# Nanobody design against Bacteroidales ClpS

The target was ClpS, the ATP-dependent Clp protease adapter protein, from Bacteroidales.

Target sequence, possibly a single domain: MSTHTRTIRSKHTQFKLKEPPMYNVIMHNDDVTTMDFVVYVLVRIFRKSEDDAETLMLKVHNEGSAIVGTYSQDIAQSKANYTMNLAKANNFPLQLTIEETR

Starting nanobody (VHH): ELQLVESGGGLVQAGGSLTVSCAASGFISSISVMGWSRQAPGKERELVAMILSNGNTLYADTVEGRFTISRDNAKNTLYLQMNSLKPEDTAMYYCVAERLRSGGGRFTVEEYWGQGTQVTVSG

Computed backbone of the complex, before any changes:
Amino acid sequence: MSTHTRTIRSKHTQFKLKEPPMYNVIMHNDDVTTMDFVVYVLVRIFRKSEDDAETLMLKVHNEGSAIVGTYSQDIAQSKANYTMNLAKANNFPLQLTIEETR
Amino acid sequence: ELQLVESGGGLVQAGGSLTVSCAASGFISSISVMGWSRQAPGKERELVAMILSNGNTLYADTVEGRFTISRDNAKNTLYLQMNSLKPEDTAMYYCVAERLRSGGGRFTVEEYWGQGTQVTVSG
Repeated sequence: MSTHTRTIRSKHTQFKLKEPPMYNVIMHNDDVTTMDFVVYVLVRIFRKSEDDAETLMLKVHNEGSAIVGTYSQDIAQSKANYTMNLAKANNFPLQLTIEETR
Repeated sequence: ELQLVESGGGLVQAGGSLTVSCAASGFISSISVMGWSRQAPGKERELVAMILSNGNTLYADTVEGRFTISRDNAKNTLYLQMNSLKPEDTAMYYCVAERLRSGGGRFTVEEYWGQGTQVTVSG
């Protein structure tokens, strides 16, 4: 006689999901934006140390993109928008996106 | 050389409001970034707020929703309106201006600071 037991796994993390979502800010590499500008942004806007900013700048350059910070949605969007507006004012095509963390 | 002079600091009770001002000796319409930095006794300087020449703003997490930065290019003056003040906001507040220059594969920053104005929040 075959068993009728079927394991039904909950696919959701039900009672632990009440924390508000956080968002990663992702900086994307391009061929125009100077490395000095990227370091300036990482220090001034994303509050990195100078050494961490240089390491992260090289990651963006070598890997095509990197997470530069993680914030609540409104803060992440504000930092991304401010950075892109500053880049535009300096004739740099630098792009940043946000994505919900998992 | 751009000169920056802050004013409007003082003593205020917790929950109160205060506006600090920064008068510039030259036109600020051509200055890419202006802002306020603060330093409490025994602490490192903290950027509080920044504003671009086009009016776009950014705030430190600790002051979001309570502080408002603005600039009046016609008066060459930068403002910080501080509401719902807390004892933790006690600091010397510095006006900062940054002239950004890009071109020829280079990016440079020329930075100007004021002397500061003291804000003290009691209670």

The site was mostly helical. Target Tyr40, Tyr82 and Leu86 offered aromatic and aliphatic surface alongside the charged Arg44 and the polar Asn85 and Asn90, while loops contributed Arg47 and Phe92. The starting nanobody met this surface through CDR2 and CDR3.

Numbering is sequential along each chain and does not follow an antibody scheme. All structures and effects on binding were predicted computationally, and none was measured. Each candidate was built on and compared with the best design so far, called the parent.

## 1. L58Y and F107W

L58Y in CDR2 and F107W in CDR3 were together predicted to be very harmful. In the parent, Leu58 lay against target Ile45, Ser78, Lys79 and Tyr82, and Phe107 against target Asp36, Phe37 and Tyr40. The larger rings may have crowded these surfaces, but the candidate could not be placed reliably, leaving the cause unresolved.

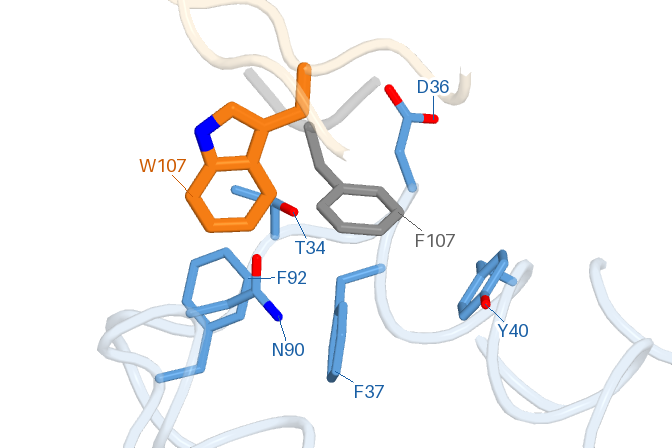
F107W laid onto the parent's pose, with the old side chain in gray, the new one in orange and target residues including Phe37, Tyr40 and Phe92 in blue. Here and below, any dashes link polar atoms that lie close in one sampled model; the text counts only contacts that most of the models share.

## 2. N56E and E111R

With N56E in CDR2 and E111R in CDR3, the candidate outperformed the starting design in silico and became the parent. Binder residue 56 moved its packing from target Asn85 to Tyr82, and the backbone of framework Leu47 gained a hydrogen bond to target Arg47. Binder residue 111 exchanged a salt bridge with target Arg44 for a normally unfavorable pairing of like charges. The new contacts may have outweighed that cost, though this candidate did not separate the replacements.

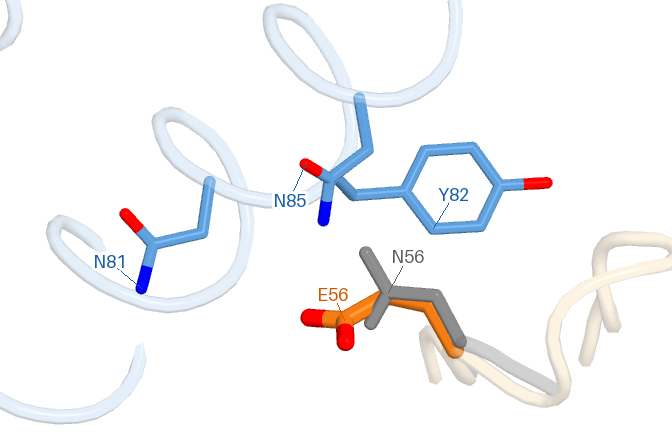
N56E beside target Asn81, Tyr82 and Asn85.

## 3. S102L

The CDR3 replacement S102L was expected to reduce affinity. Binder Ser102 had touched target Asn90 and Phe92 and hydrogen-bonded to both the backbone and side chain of that asparagine. Leucine, lacking a hydroxyl, kept only the Phe92 contact, suggesting that hydrophobic bulk could not make up for the lost bonds.

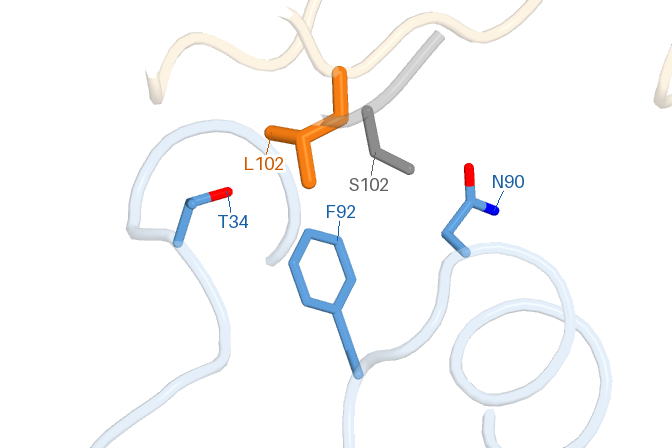
S102L with target Thr34, Asn90 and Phe92.

## 4. E98D

Shortening a CDR3 acid through E98D was predicted to diminish binding. Like glutamate, aspartate packed against and hydrogen-bonded to target Tyr40 and formed a salt bridge with target Arg44. Elsewhere, binder Met50 and Glu56 left target Tyr82 while binder Asn54 reached it. Holding the same partners with a shorter side chain may have compromised the fit of CDR2.

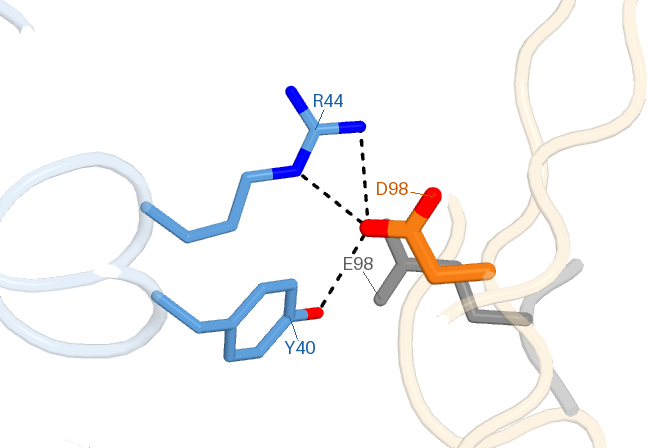
E98D next to target Tyr40 and Arg44.

## 5. F107S

The candidate carrying F107S underperformed by a wide margin in silico. The parent's Phe107 rested against target Asp36, Phe37, Tyr40 and Phe92, a largely aromatic patch well suited to a phenyl ring. No dependable binding mode emerged with serine, which was probably too small and polar to cover that patch.

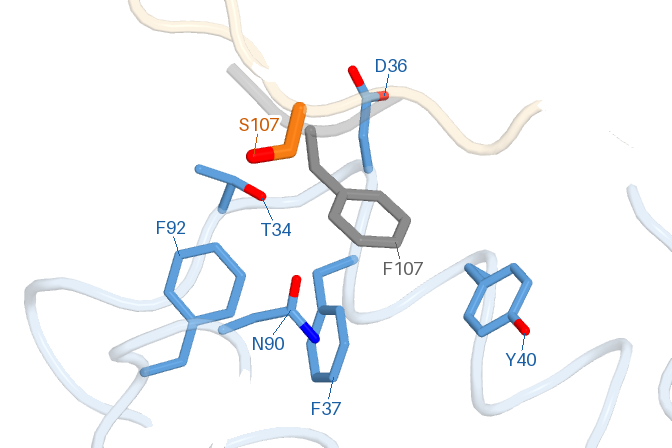
F107S superimposed on the parent's pose, near target Phe37, Tyr40 and Phe92.

## 6. L58Y and S102Y

Introducing two tyrosines, L58Y and S102Y, was predicted to be harmful. Binder residue 58 gave up target Ile45, Ser78, Lys79 and Tyr82 for Arg47, while residue 102 kept target Phe92 but lost its bonds to Asn90. The nanobody shifted, meeting target Tyr82 through Ser53 and Asn54 instead of Met50 and Glu56. Either bulky ring could have displaced it.

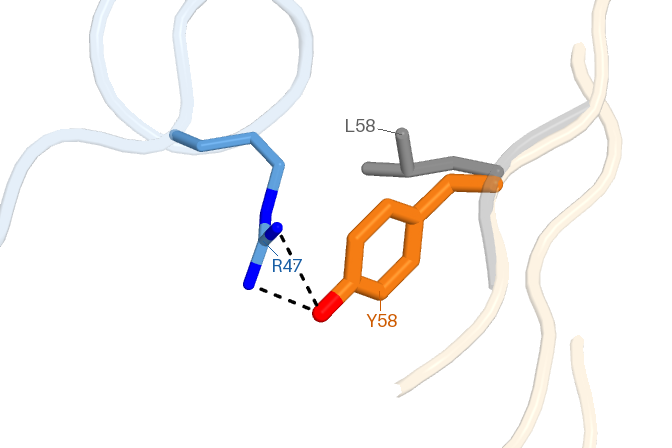
L58Y near target Arg47, with the parent laid onto the new pose.

## 7. F107K

A large reduction in affinity was expected from F107K. The candidate had no reliable placement to compare with the parent's ring contacts at target Phe37, Tyr40 and Phe92. Lysine is long but flexible and charged, so it was presumably a poor match for those aromatic residues, even with target Asp36 nearby.

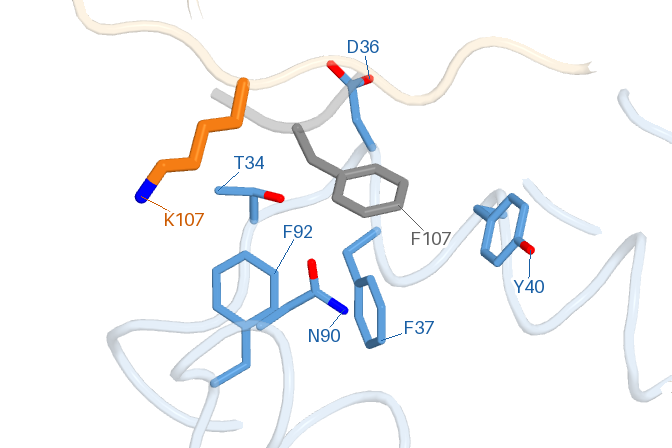
F107K overlaid on the parent's pose, with target Asp36, Phe37, Tyr40 and Phe92.

## 8. L100Y

L100Y, in CDR3, underperformed the parent in silico. Tyrosine retained leucine's contacts with target Tyr40 and Leu86 and added a hydrogen bond to the former. However, binder Glu98 lost its packing against target Tyr40, and binder Ser102 lost both target Phe92 and its bond to the Asn90 backbone. The larger ring apparently gained its bond at its neighbors' expense.

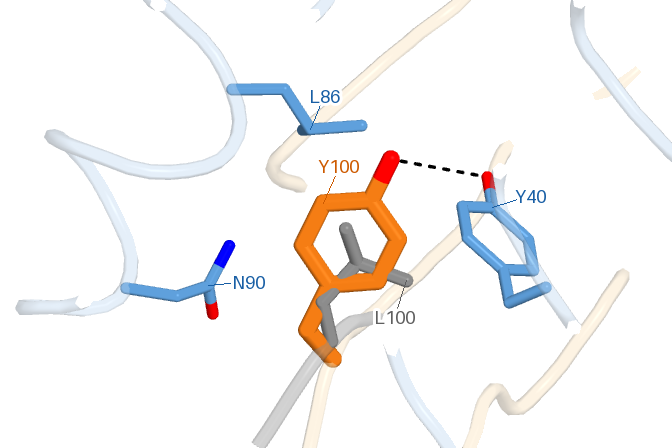
L100Y among target Tyr40, Leu86 and Asn90.

## 9. F107W

On its own, F107W was predicted to diminish binding. Tryptophan covered the same target residues as phenylalanine and also hydrogen-bonded to target Asn90. Meanwhile, binder Ser102 lost its bonds to that asparagine and binder Leu100 lost contact with target Tyr40. An aromatic ring seemed to suit the patch, but the wider indole probably disturbed the rest of CDR3.

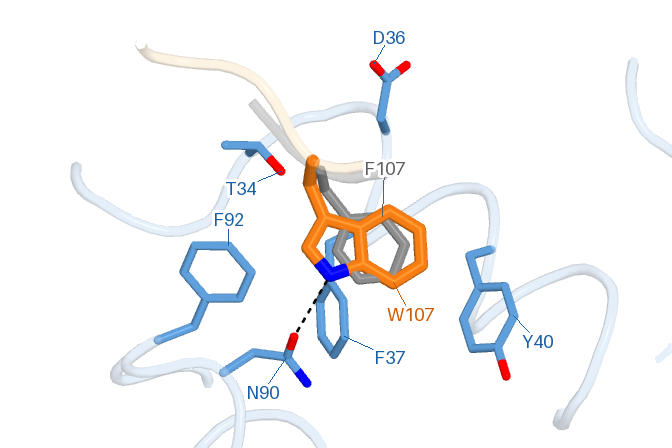
F107W with target Phe37, Tyr40, Asn90 and Phe92.

## 10. T57F

The CDR2 replacement T57F was predicted to be harmful. Threonine had only grazed target Tyr82, and phenylalanine made similarly faint contact with target Ser78. The ring found little to pack against, but these marginal contacts did not explain the decline.

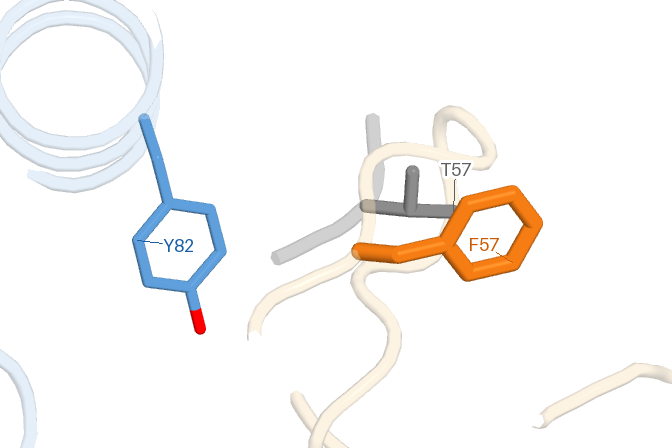
T57F near target Tyr82.

## 11. S102I

Affinity was expected to fall with S102I. Isoleucine preserved serine's packing against target Asn90 and Phe92 but not its hydrogen bonds, and binder Leu47 lost its backbone bond to target Arg47. As with leucine, the missing hydroxyl was a likely cause.

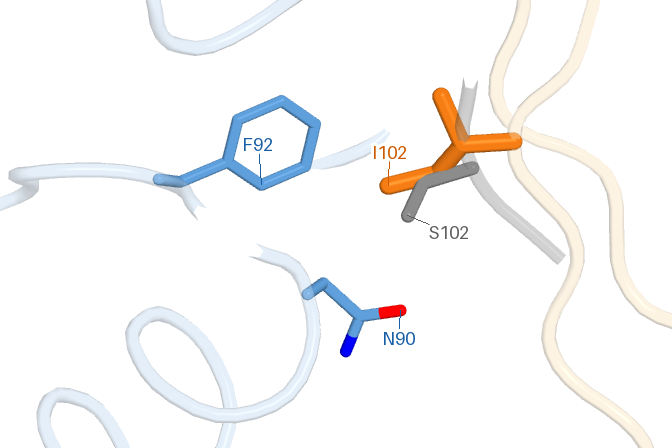
S102I beside target Asn90 and Phe92.

## 12. V33Y and L58M

Combining V33Y in CDR1 with L58M in CDR2 was predicted to diminish binding sharply. Binder Val33 had lightly brushed target Tyr40, Tyr82 and Leu86, whereas tyrosine packed against and hydrogen-bonded to target Arg44. Methionine replaced leucine's packing with glancing contacts to target Arg44, Ile45, Arg47 and Lys79. The nanobody moved, and its Met50 and Glu56 left target Tyr82. Extra bulk, looser packing or both may have been responsible.

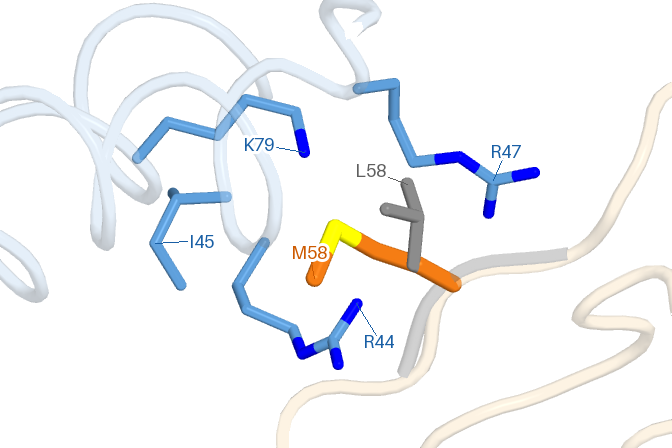
L58M with target Arg44, Ile45, Arg47 and Lys79, the parent superimposed on the new pose.

## 13. F107I and R111K

The CDR3 pair F107I and R111K severely underperformed in silico, and no trustworthy complex was obtained. Lysine preserved the positive charge that had sat near target Arg44, while isoleucine removed the ring that had met the target's aromatic patch. Earlier replacements of binder Phe107 made the lost ring the likelier cause, although it was not isolated here.

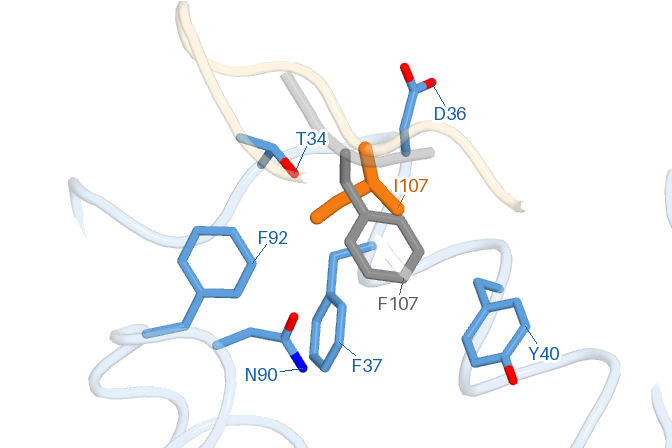
F107I with target Asp36, Phe37, Tyr40 and Phe92.

## 14. L52A

L52A in CDR2 was predicted to boost binding and was carried forward. Leucine had contacted target Tyr82, Asn85 and Leu86, while alanine reached only Tyr82. Reduced contact did not itself explain the gain. The smaller side chain may have let its neighbors settle, since in the new parent Glu56 hydrogen-bonded to target Asn85 and Val33 packed against target Leu86.

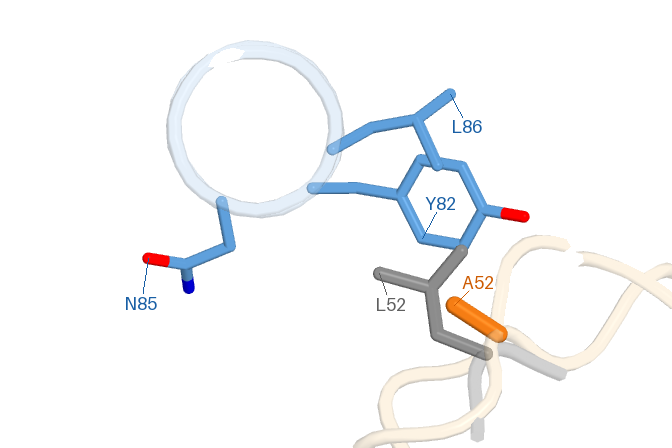
L52A facing target Tyr82, Asn85 and Leu86.

## 15. E56V

E56V was predicted to be harmless but no improvement, so the parent kept Glu56. Valine maintained packing against target Tyr82 and Asn85 without glutamate's hydrogen bond to the latter. Binder Ala52 lost target Tyr82, while binder Asp61 and Arg111 gained packing against target Ile75 and Arg44, respectively. These changes may have cancelled out.

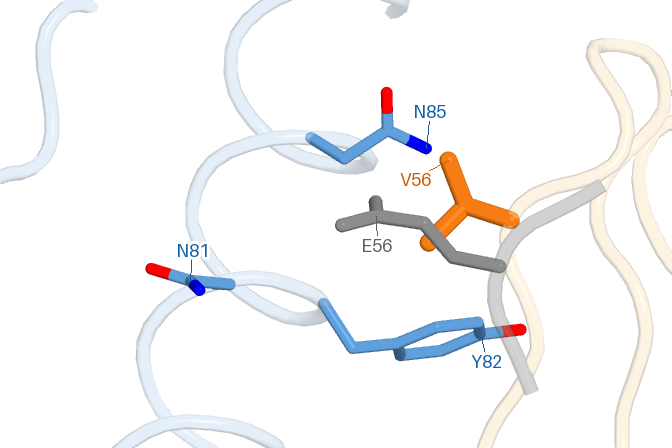
E56V alongside target Asn81, Tyr82 and Asn85.

## 16. T57S

Removing a methyl group through T57S was expected to enhance affinity, and this candidate became the parent. Serine, like threonine, only skimmed target Tyr82, so the contacts offered no explanation. Taken with T57F, the result suggested that this CDR2 position preferred a small side chain.

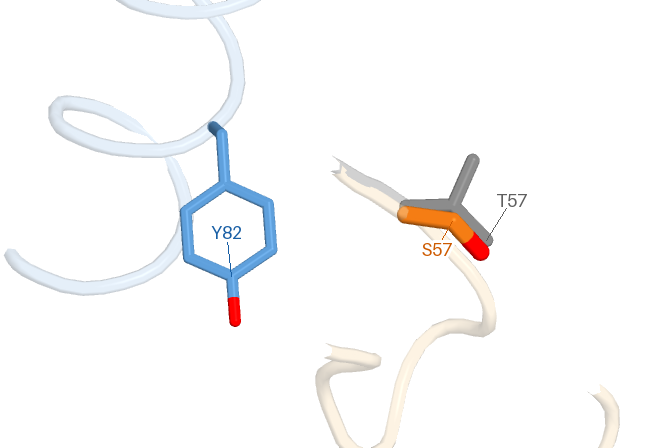
T57S beside target Tyr82.

## 17. V33K

The CDR1 replacement V33K was predicted to be highly harmful. The parent's Val33 made a hydrophobic contact with target Leu86, whereas the candidate found no credible position on the target. A long, charged side chain probably fitted poorly in a space suited to compact, nonpolar valine.

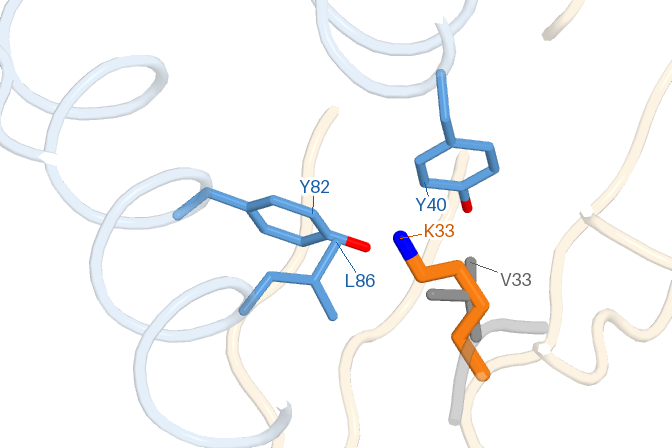
V33K laid onto the parent's pose, among target Tyr40, Tyr82 and Leu86.

## 18. R111E

The reversion R111E roughly matched the parent in silico and was not adopted. It restored the salt bridge to target Arg44 in place of neighboring positive charges. Charge here evidently mattered little, perhaps because solvent screened it, which pointed indirectly to N56E as the useful replacement in candidate 2.

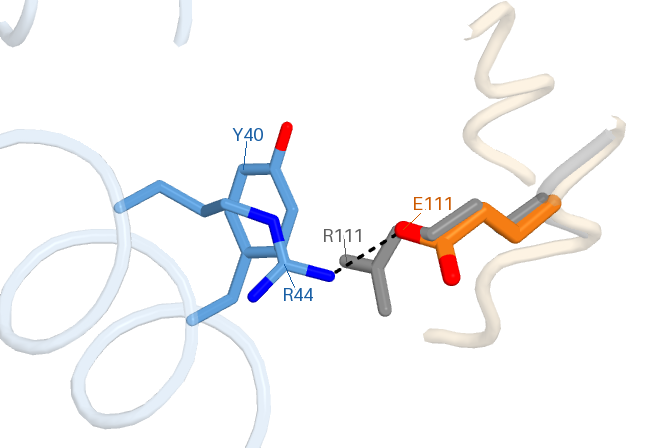
R111E near target Tyr40 and Arg44.

## 19. A52L and R106S

Restoring leucine through A52L, along with R106S in CDR3, was predicted to diminish binding. Binder Leu52 regained target Asn85 and Leu86 in addition to Tyr82, and binder Met50 picked up target Arg44. Binder residue 106 scarcely reached target Thr34 before or after. The outcome agreed with a preference for Ala52, though R106S could have contributed.

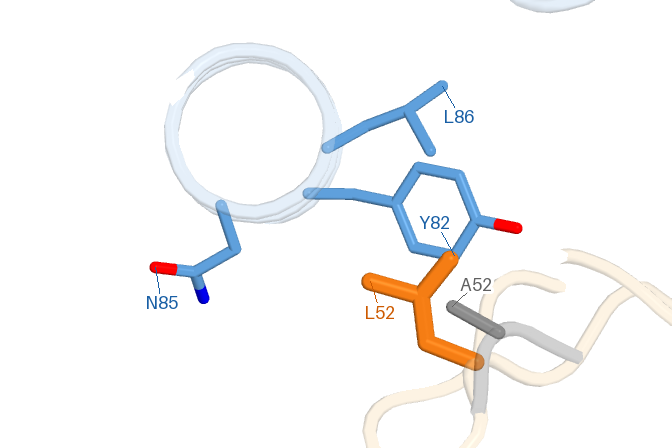
A52L with target Tyr82, Asn85 and Leu86.

## Resulting design

The best design was candidate 16, carrying L52A, N56E, T57S and E111R. It far outperformed the starting nanobody in silico, and its interface was predicted with confidence.

Final sequence: ELQLVESGGGLVQAGGSLTVSCAASGFISSISVMGWSRQAPGKERELVAMIASNGESLYADTVEGRFTISRDNAKNTLYLQMNSLKPEDTAMYYCVAERLRSGGGRFTVERYWGQGTQVTVSG

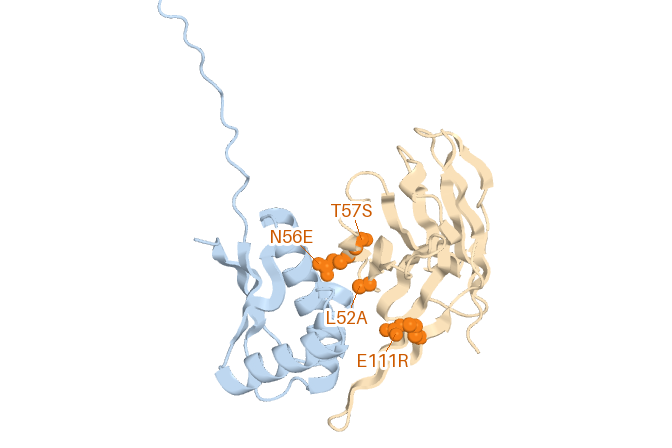
The whole final complex, with the target in pale blue, the binder in pale orange and side chains that differ from the start as orange spheres.

## What the predictions favored

In CDR3, the predictions favored the starting chemistry at the main contacts. Binder Phe107 supplied a ring for target Phe37, Tyr40 and Phe92, and every candidate lacking an aromatic residue there fared far worse. Binder Ser102 supplied a small hydroxyl-bearing side chain for target Asn90, and binder Leu100 an aliphatic one for target Tyr40 and Leu86. At binder position 98, the longer acid, glutamate, was preferred opposite target Tyr40 and Arg44.

Around target Tyr82 and Leu86, the favored binder combined hydrophobic Val33, Met50 and Leu58 with small residues at positions 52 and 57. Met50 was never varied, however, and Leu58 was replaced only alongside other changes. Binder position 56 accepted glutamate or valine, and position 111 tolerated either charge.

The predictions argued against lysine at binder position 33, loss of the ring at 107, and extra bulk at 57, 100, 102 or 107. An added hydrogen bond brought no computed benefit when a larger ring made it at the cost of neighboring contacts.